The binder covers a mostly helical surface on its target, a thioredoxin family protein from Thiotrichaceae. Two stretches of the target chain come together here, presenting hydrophobic side chains among acidic and basic ones. The binder is a nanobody of 116 residues, which approaches this surface mainly through its three complementarity-determining loops, CDR1, CDR2 and CDR3. Every structure and effect described here is computed, and none rests on a binding measurement.

Target sequence: MTQVTFVKKKLENGDWCAKCNDVSARLEKDGTAGFIDRTVVADLADPKSEGIQLAEQYSMDRAPFFVVKDSETNSVEVFDVYFKFKRHMERFAKTA

Starting nanobody: QVQLQESGGGLVQAGGSLRLSCVASGRSYELNRAVWFRQAPGKERKFVAAILGDRTAYAESVKGRFTISRDNAKNTVHLQMNSLKPEDTAVYYCHSMDSDREEDYWGKGTQVTVSS

The predicted pose of the binder on its target:
Amino acid sequence: MTQVTFVKKKLENGDWCAKCNDVSARLEKDGTAGFIDRTVVADLADPKSEGIQLAEQYSMDRAPFFVVKDSETNSVEVFDVYFKFKRHMERFAKTA
Amino acid sequence: QVQLQESGGGLVQAGGSLRLSCVASGRSYELNRAVWFRQAPGKERKFVAAILGDRTAYAESVKGRFTISRDNAKNTVHLQMNSLKPEDTAVYYCHSMDSDREEDYWGKGTQVTVSS
């Protein structure tokens, strides 16, 4: 079973980071948004926000990023490049 | 060269059902990912439903009424549309992609018209 988490960065002024908006628009345009199981926020105004904790856990210094967990293999893949995330999901679907 | 072909559209009364099909042909290409979009006249193309392997997703406006499925033996994706409403009237497009080749594939569309 695969879980896909999309992590977006919220700036201290309340705006989404520019790349986060761009990737969100691409997800909607090509229909990939439907495969996101949950979206979490890395809120720069809240160091305890789940997105900040995930960024620290996976040493991610870029946003947005995708965390793909497979509970059957206990594997975790993290992608901060949209094309690589899509390619991974396509390859995973072929083996499922 | 990969080609997608939609079929199954037509005229139906409100409350009726239609089953759309999307078939991939050309070079050897397995249709493991497919997205249905629809476009009403004068409006932008909107997401309807998607399938990726065993995973499915639906726009809120069709959830519970439409079902997407894949027939691996026939390299075909289906969209079963039940309880159709006039607002479902649109041209329905099938979309897929091959990320290794960086290629997108679109069908030419099939018209669905739901009369009241």
């Amino acid at each position: 079973m695969t879980q896909v988490t999309f992590v977006k960065k919220k700036l201290e002024n309340g705006d989404w980071c520019a790349k986060c908006n761009d990737v969100s628009a691409r997800l909607e345009k090509d229909g990939t948004a439907g495969f996101i199981d949950r979206t979490v926020v890395a809120d720069l105004a809240d160091p305890k926000s789940e997105g900040i904790q995930l960024a620290e856990q996976y040493s991610m210094d870029r946003a947005p990023f995708f965390v793909v967990k497979d509970s059957e293999t206990n594997s975790v893949e993290v992608f901060d490049v949209y094309f690589k995330f899509k390619r991974h999901m396509e390859r995973f679907a072929k083996t499922a | 060269q990969v080609q997608l072909q939609e079929s199954g559209g037509g005229l139906v009364q409100a409350g009726g059902s239609l089953r759309l099909s999307c078939v991939a042909s050309g070079r050897s290409y397995e249709l493991n990912r497919a997205v249905w979009f629809r476009q009403a006249p004068g409006k932008e193309r909107k997401f309807v439903a998607a399938i990726l392997g065993d995973r499915t997703a639906y726009a809120e406006s069709v959830k519970g009424r439409f079902t997407i499925s894949r027939d691996n033996a026939k390299n075909t994706v289906h969209l079963q549309m039940n309880s159709l409403k006039p607002e479902d009237t649109a041209v329905y497009y099938c979309h897929s992609m091959d990320s290794d080749r960086e290629e997108d594939y679109w069908g030419k569309g099939t018209q669905v018209t739901v009369s009241s």

Residues are numbered sequentially along each chain, without an antibody numbering scheme. Each variant is built from and compared with the incumbent, the best design up to that point.

## Variant 1: S99Y

Introducing S99Y is predicted to lower binding to the target. The binder's Ser99, in CDR3, lies against target Phe83 and Arg87 and hydrogen-bonds to target Glu90 through both side chain and backbone. With tyrosine, no reliable binding arrangement emerges. A ring probably cannot reproduce the short polar reach of serine, so Ser99 stays.

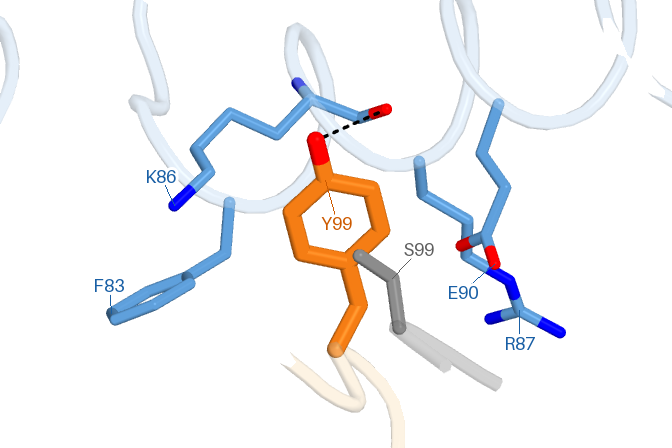
S99Y beside target Phe83, Lys86, Arg87 and Glu90, with the old side chain gray, the new one orange and target residues blue. The close-ups each come from a single predicted structure, whose polar contacts are dashed; a bond that most other predictions lack is treated as absent in the text.

## Variant 2: R55T and A57L

At first look, R55T with A57L seems to hurt predicted binding. In CDR2, Arg55 forms a salt bridge with target Asp37, rests on Phe35 and hydrogen-bonds to the target backbone at Thr2 and Phe35. The binder's Ala57 touches target Gly34. The variant cannot be placed with confidence. Threonine lacks arginine's charge and reach, a plausible cost, but leucine may share the blame.

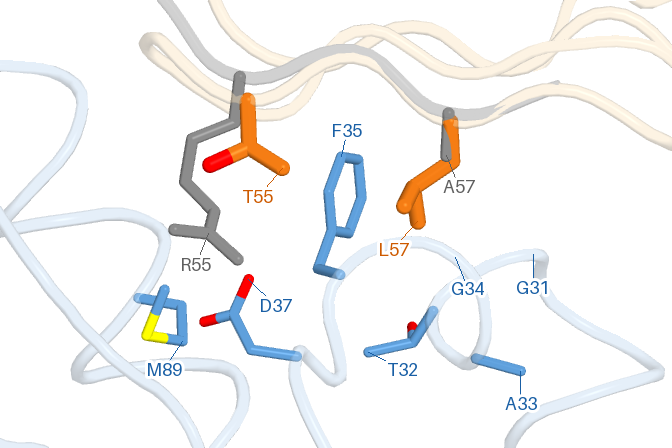
R55T and A57L laid onto the earlier design's pose, near target Gly34, Phe35 and Asp37.

## Variant 3: D100E

D100E strengthens modelled binding to the target. The binder's Asp100, in CDR3, forms salt bridges with target Arg87 and Arg91. Glutamate gives up Arg91 but keeps the bridge to Arg87 and also lies against that residue. Its extra methylene may allow a closer fit while preserving the favorable charge. This variant becomes the incumbent.

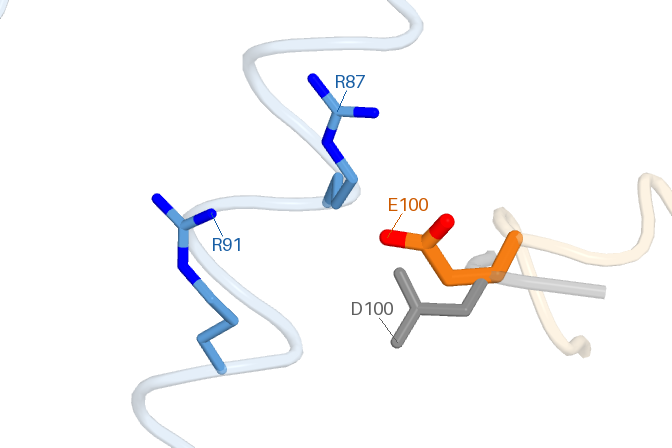
D100E with target Arg87 and Arg91.

## Variant 4: L52W and T56V

Once L52W and T56V are introduced, the nanobody is expected to be a weaker binder. In CDR2, Leu52 nestles against a hydrophobic patch formed by target Phe35, Met89 and Ala93, while Thr56 only grazes Phe35. The variant's placement is uncertain. Tryptophan may be too bulky for the patch, although the pair does not separate its effect from that of valine.

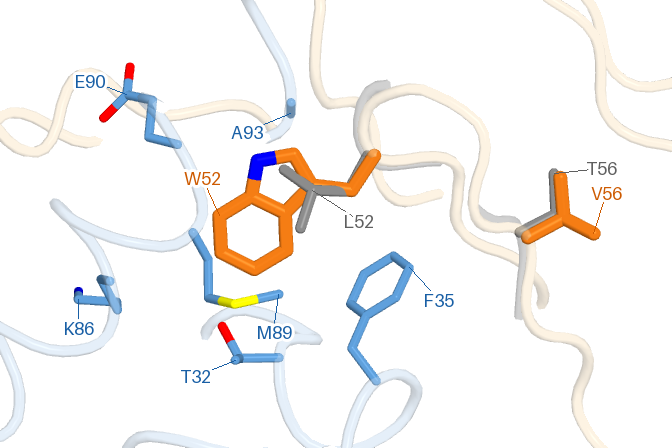
L52W and T56V near target Phe35, Met89 and Ala93.

## Variant 5: A57H

The A57H variant is predicted to bind far more weakly than the incumbent. The binder's Ala57 sits against target Gly34, and with histidine there is no dependable model of the complex. The larger side chain may be hard to accommodate in this particular design, but no new contacts are available to confirm that. Alanine is retained.

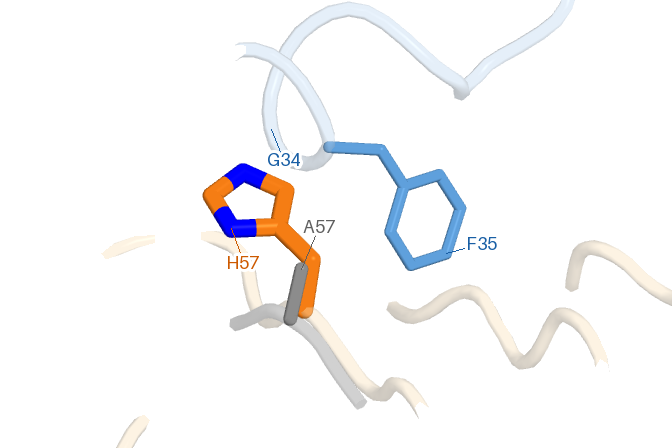
A57H beside target Gly34 and Phe35.

## Variant 6: D98L and S99F

Introducing D98L and S99F is expected to lower binding sharply. The binder's Asp98 lies close to the like-charged target Glu90, while Ser99 hydrogen-bonds to Glu90 and touches Phe83. The variant finds no convincing position on the target. Leucine should remove a repulsion, but phenylalanine removes the serine hydroxyl, and neither effect can be judged alone.

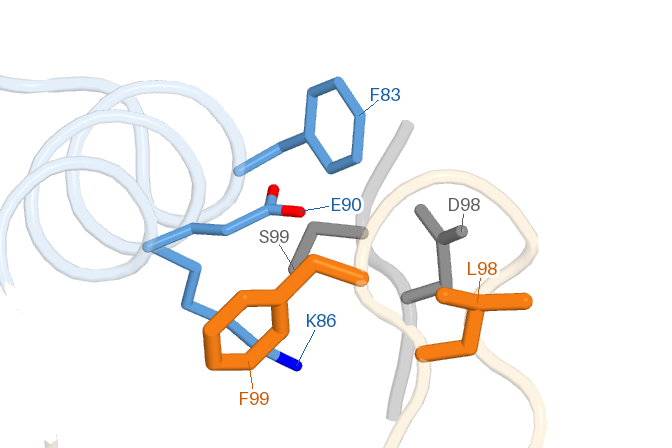
D98L and S99F with target Phe83, Lys86 and Glu90.

## Variant 7: R33F

On first inspection, R33F seems to help predicted binding greatly. In the incumbent, Arg33 of CDR1 hydrogen-bonds to the backbone of target Asp30. Phenylalanine instead settles against target Thr32, Lys86 and Glu90. Charged side chains have hydrocarbon stems that can support a ring, and removing a positive charge near Lys86 may also help.

The surrounding contacts adjust. Binder Asn32 and Leu52 now touch target Glu90, and binder Asp54 reaches target Phe92. Binder Phe37 leaves Asp30, Leu52 leaves Ala93, and Arg55 loses its hydrogen bond to Thr2. The new incumbent carries R33F and D100E.

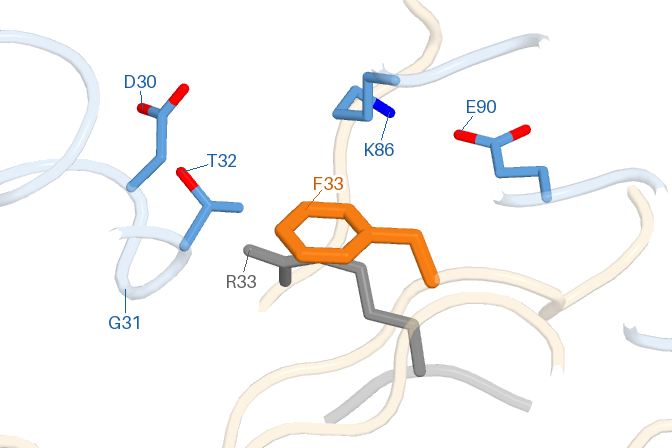
R33F among target Asp30, Thr32, Lys86 and Glu90.

## Variant 8: F33W

F33W greatly weakens computed binding to the target. Tryptophan keeps the contacts of the binder's Phe33 with target Thr32, Lys86 and Glu90 and extends to Phe35 and Met89. However, the contacts that binder Asn32, Leu52 and Asp54 gained with R33F disappear, and binder Asp98 sits near the like charge of Glu90. The larger ring apparently reaches more surface at its neighbors' expense, so Phe33 stays.

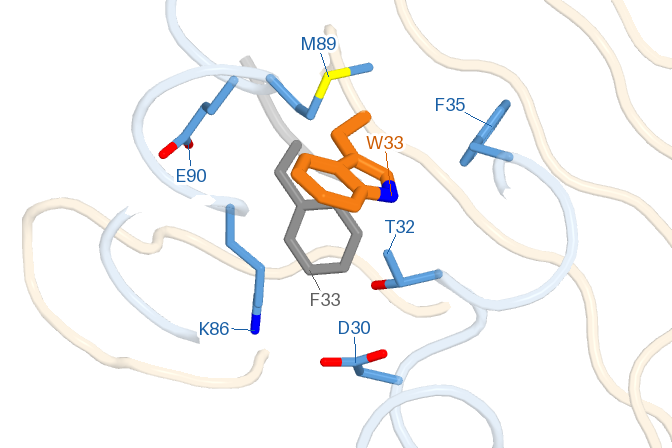
F33W among target Thr32, Phe35, Lys86, Met89 and Glu90.

## Variant 9: T56D and A57P

With T56D and A57P in place, the nanobody becomes a much weaker binder in the prediction. Its residue 56 exchanges a faint contact with target Phe35 for a salt bridge with Lys94, while residue 57 keeps Gly34 but loses Phe35. The whole binder shifts, parting its Phe33 from target Thr32 and its Ala50 from Phe35. Proline's backbone constraint or aspartate's new pairing could drive the movement, and the new contacts evidently do not compensate.

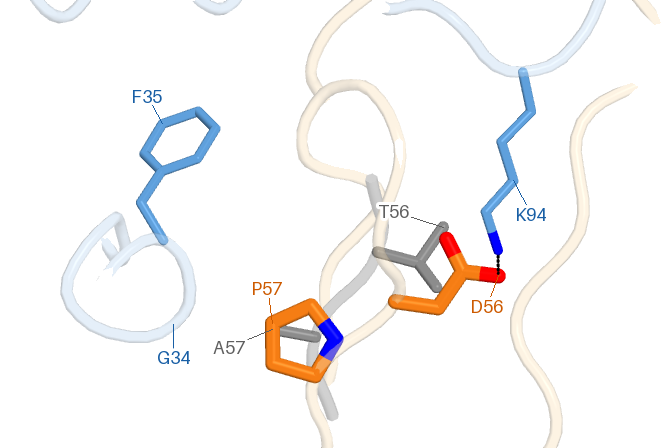
T56D and A57P with target Gly34, Phe35 and Lys94.

## Variant 10: I51F and A57H

The variant combining I51F and A57H is predicted to bind more strongly than the incumbent. The binder's residue 51 only brushes target Phe35 before and after, and His57 touches Gly34 and Phe35 as alanine did. Farther away, binder Ser99 trades target Phe83 for Arg87 and gains a hydrogen bond to Glu90.

The local contacts do not explain the gain. A57H alone fared very poorly in variant 5, so its effect appears to depend on context, perhaps on Phe51 or on the Phe33 acquired since. Both substitutions join the incumbent.

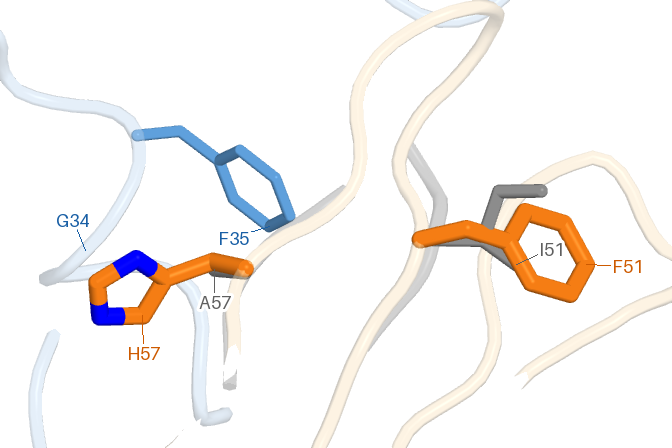
I51F and A57H beside target Gly34 and Phe35.

## Variant 11: A50M and S99W

Introducing A50M and S99W is predicted to lower binding substantially. The binder's Ala50 rests against target Phe35, and Ser99 now hydrogen-bonds to target Lys86 and Glu90 while touching Arg87. No trustworthy complex results. Both substitutions put a large side chain where a small one already reaches the target, so crowding at either site is plausible.

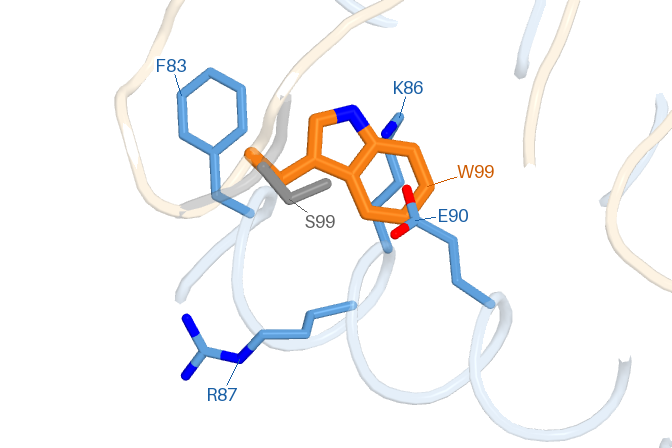
S99W laid onto the earlier design's pose, with target Phe83, Lys86, Arg87 and Glu90.

## Variant 12: G53R and M97F

At a glance, G53R with M97F seems to hurt predicted binding badly. Gly53 in CDR2 skims target Met89, Glu90 and Ala93. Met97 in CDR3 lies against target Asp30, Phe83 and Lys86, with a backbone hydrogen bond to Lys86. The variant's position is unresolved. Arginine may not fit in place of glycine, or a rigid ring may fail to follow methionine's flexible path.

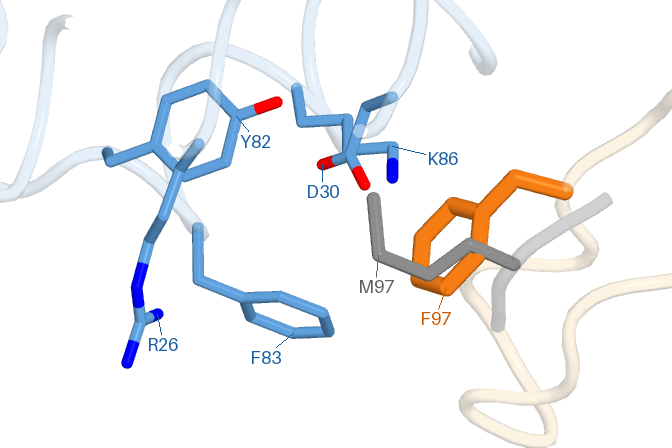
M97F near target Asp30, Phe83 and Lys86.

## Variant 13: D54M and R55W

Together, D54M and R55W greatly weaken predicted binding. The binder's Asp54 touches target Phe92, while Arg55 bridges to target Asp37, lies on Phe35 and hydrogen-bonds to its backbone. The variant yields no credible arrangement. As in variant 2, losing the arginine's salt bridge is a likely cost, though again a second substitution prevents firm attribution.

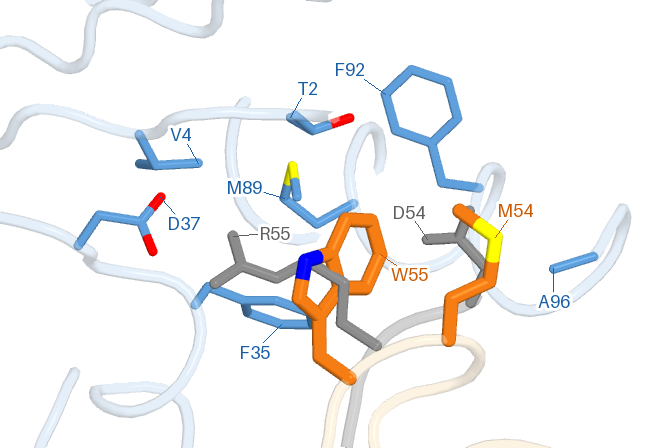
D54M and R55W near target Phe35, Asp37 and Phe92.

## Variant 14: S99E

Once S99E is introduced, the nanobody is expected to be a far weaker binder. The binder's Ser99 hydrogen-bonds to target Lys86 and Glu90 and touches Arg87, whereas glutamate contacts only Phe83. Basic residues nearby might seem to invite an acid, but no salt bridge forms. The longer side chain probably cannot match serine's geometry, and its charge is a poor partner for Glu90.

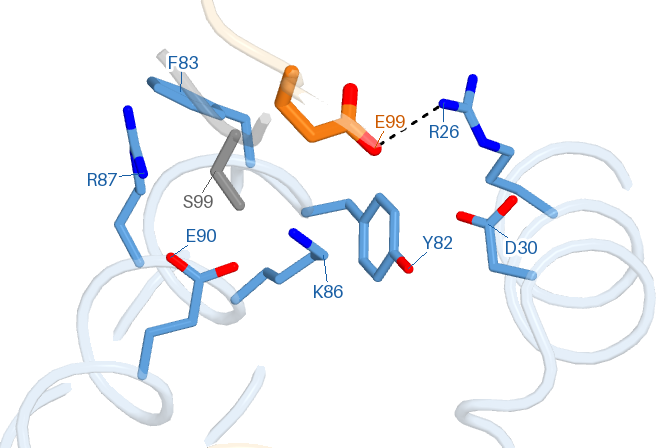
S99E with target Phe83, Lys86, Arg87 and Glu90.

## Variant 15: T56F and S99Y

The variant carrying T56F and S99Y has weaker computed binding than the incumbent. The binder's Phe56, like threonine, makes only glancing contact with target Phe35. Tyr99 lies against target Phe83 and Glu90 but lacks serine's hydrogen bonds, and binder Glu102 loses contact with Phe83. Since S99Y alone also lowered predicted binding, tyrosine is the likelier cause.

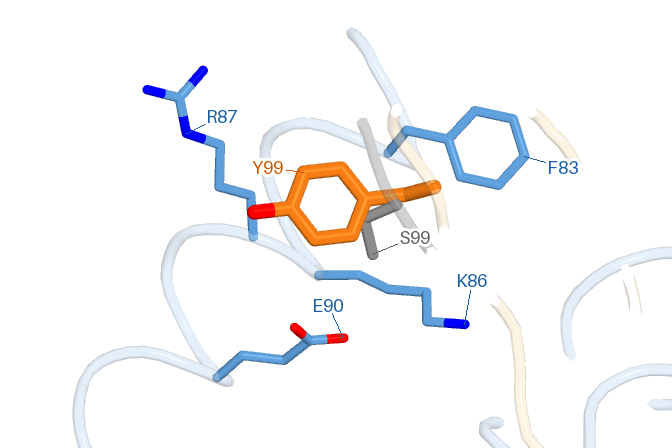
S99Y with target Phe83, Lys86, Arg87 and Glu90.

## Variant 16: L52K

Introducing L52K is predicted to lower binding severely. The binder's Leu52 rests against target Phe35, Met89 and Glu90, and with lysine the complex cannot be modelled reliably. Although Glu90 offers an opposite charge, the site is largely hydrophobic. Read alongside variant 4, this suggests a preference for a nonpolar side chain of moderate size.

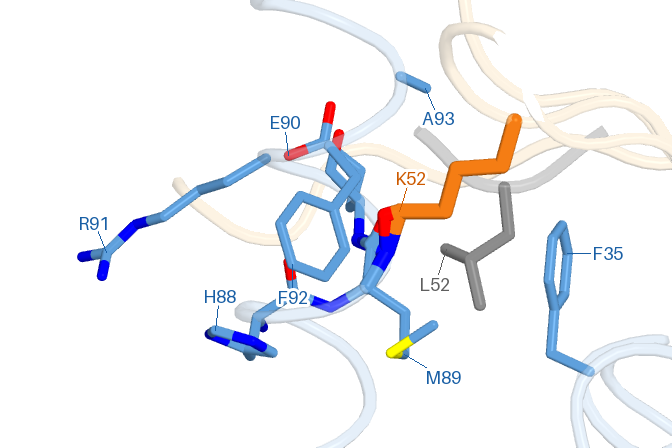
L52K near target Phe35, Met89, Glu90 and Ala93.

## Variant 17: M97R

On a first reading, M97R seems to hurt modelled binding considerably. Arginine keeps the backbone hydrogen bond to target Lys86 but loses methionine's packing against Asp30, Phe83 and Lys86, and it brings a positive charge close to target Arg26. Binder Ser99 also loses its hold on Arg87 and Glu90. Repulsion and lost packing together offer a reasonable explanation, and Met97 stays.

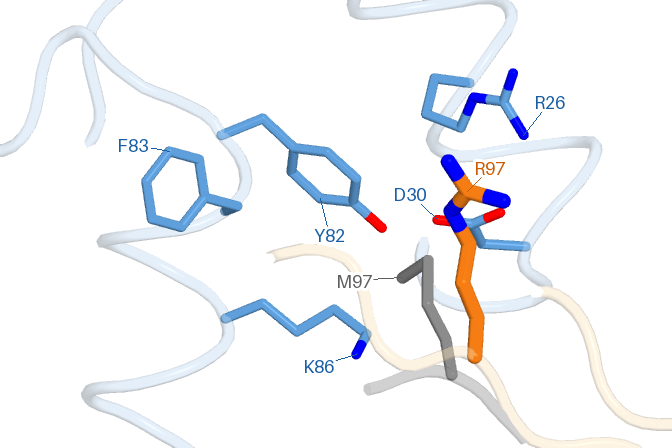
M97R among target Arg26, Asp30, Phe83 and Lys86.

## Variant 18: E102F

E102F leaves predicted binding to the target essentially unchanged. The binder's residue 102, in CDR3, touches target Phe83 as either glutamate or phenylalanine. Pairing aromatic rings brings no evident advantage, which suggests that this contact is undemanding. The incumbent keeps Glu102.

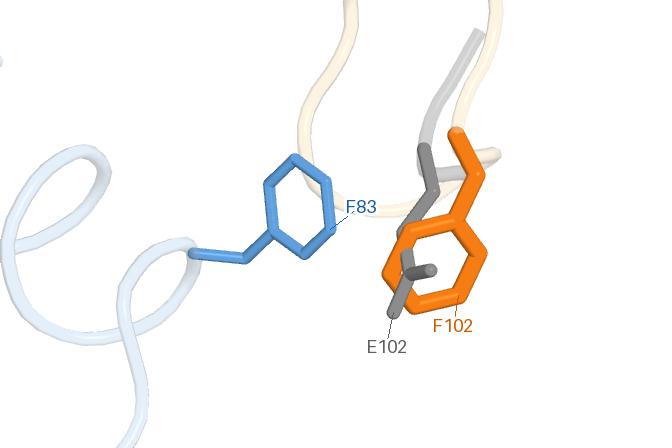
E102F beside target Phe83.

## The final design and what the target favors

The best design overall is variant 10, which carries R33F, I51F, A57H and D100E. It is predicted to bind far better than the starting nanobody, and its interface is modelled with confidence.

Final nanobody: QVQLQESGGGLVQAGGSLRLSCVASGRSYELNFAVWFRQAPGKERKFVAAFLGDRTHYAESVKGRFTISRDNAKNTVHLQMNSLKPEDTAVYYCHSMDSEREEDYWGKGTQVTVSS

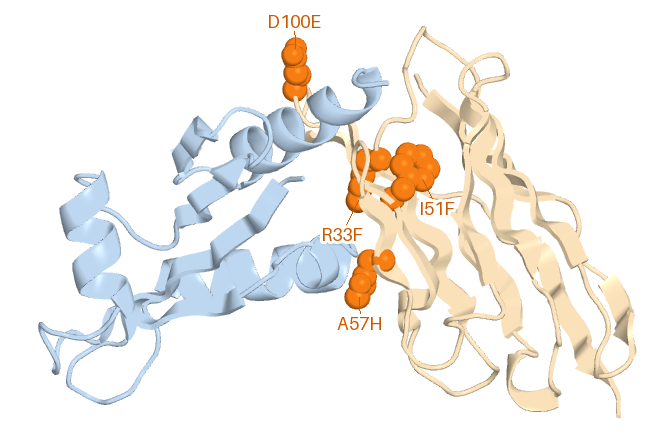
The final complex, with the target pale blue, the binder pale orange and side chains that differ from the start shown as orange spheres.

In CDR1, the predictions favor phenylalanine at position 33, set against target Thr32, Lys86 and Glu90. This substitution gives the largest gain, and both arginine and tryptophan fare much worse.

In CDR2, they favor covering target Phe35 with Ala50, Leu52 and Arg55. Leucine also reaches target Met89, and arginine supplies the positive partner for Asp37, although the evidence for positions 50 and 55 comes only from paired substitutions. Phe51 and His57 are favored together in a design that already has Phe33, and neither can be recommended alone.

In CDR3, they favor flexible, uncharged methionine at 97, a small hydrogen-bonding serine at 99 between target Lys86 and Glu90, and glutamate at 100 beside target Arg87. Position 102 accepts either glutamate or phenylalanine.

The predictions argue against positive charge at binder positions 52 and 97, aromatic or acidic replacements for Ser99, and the T56D and A57P pair that shifts the binder. On this surface they favor side chains that fit without disturbing their neighbors over those that merely add bulk or contacts.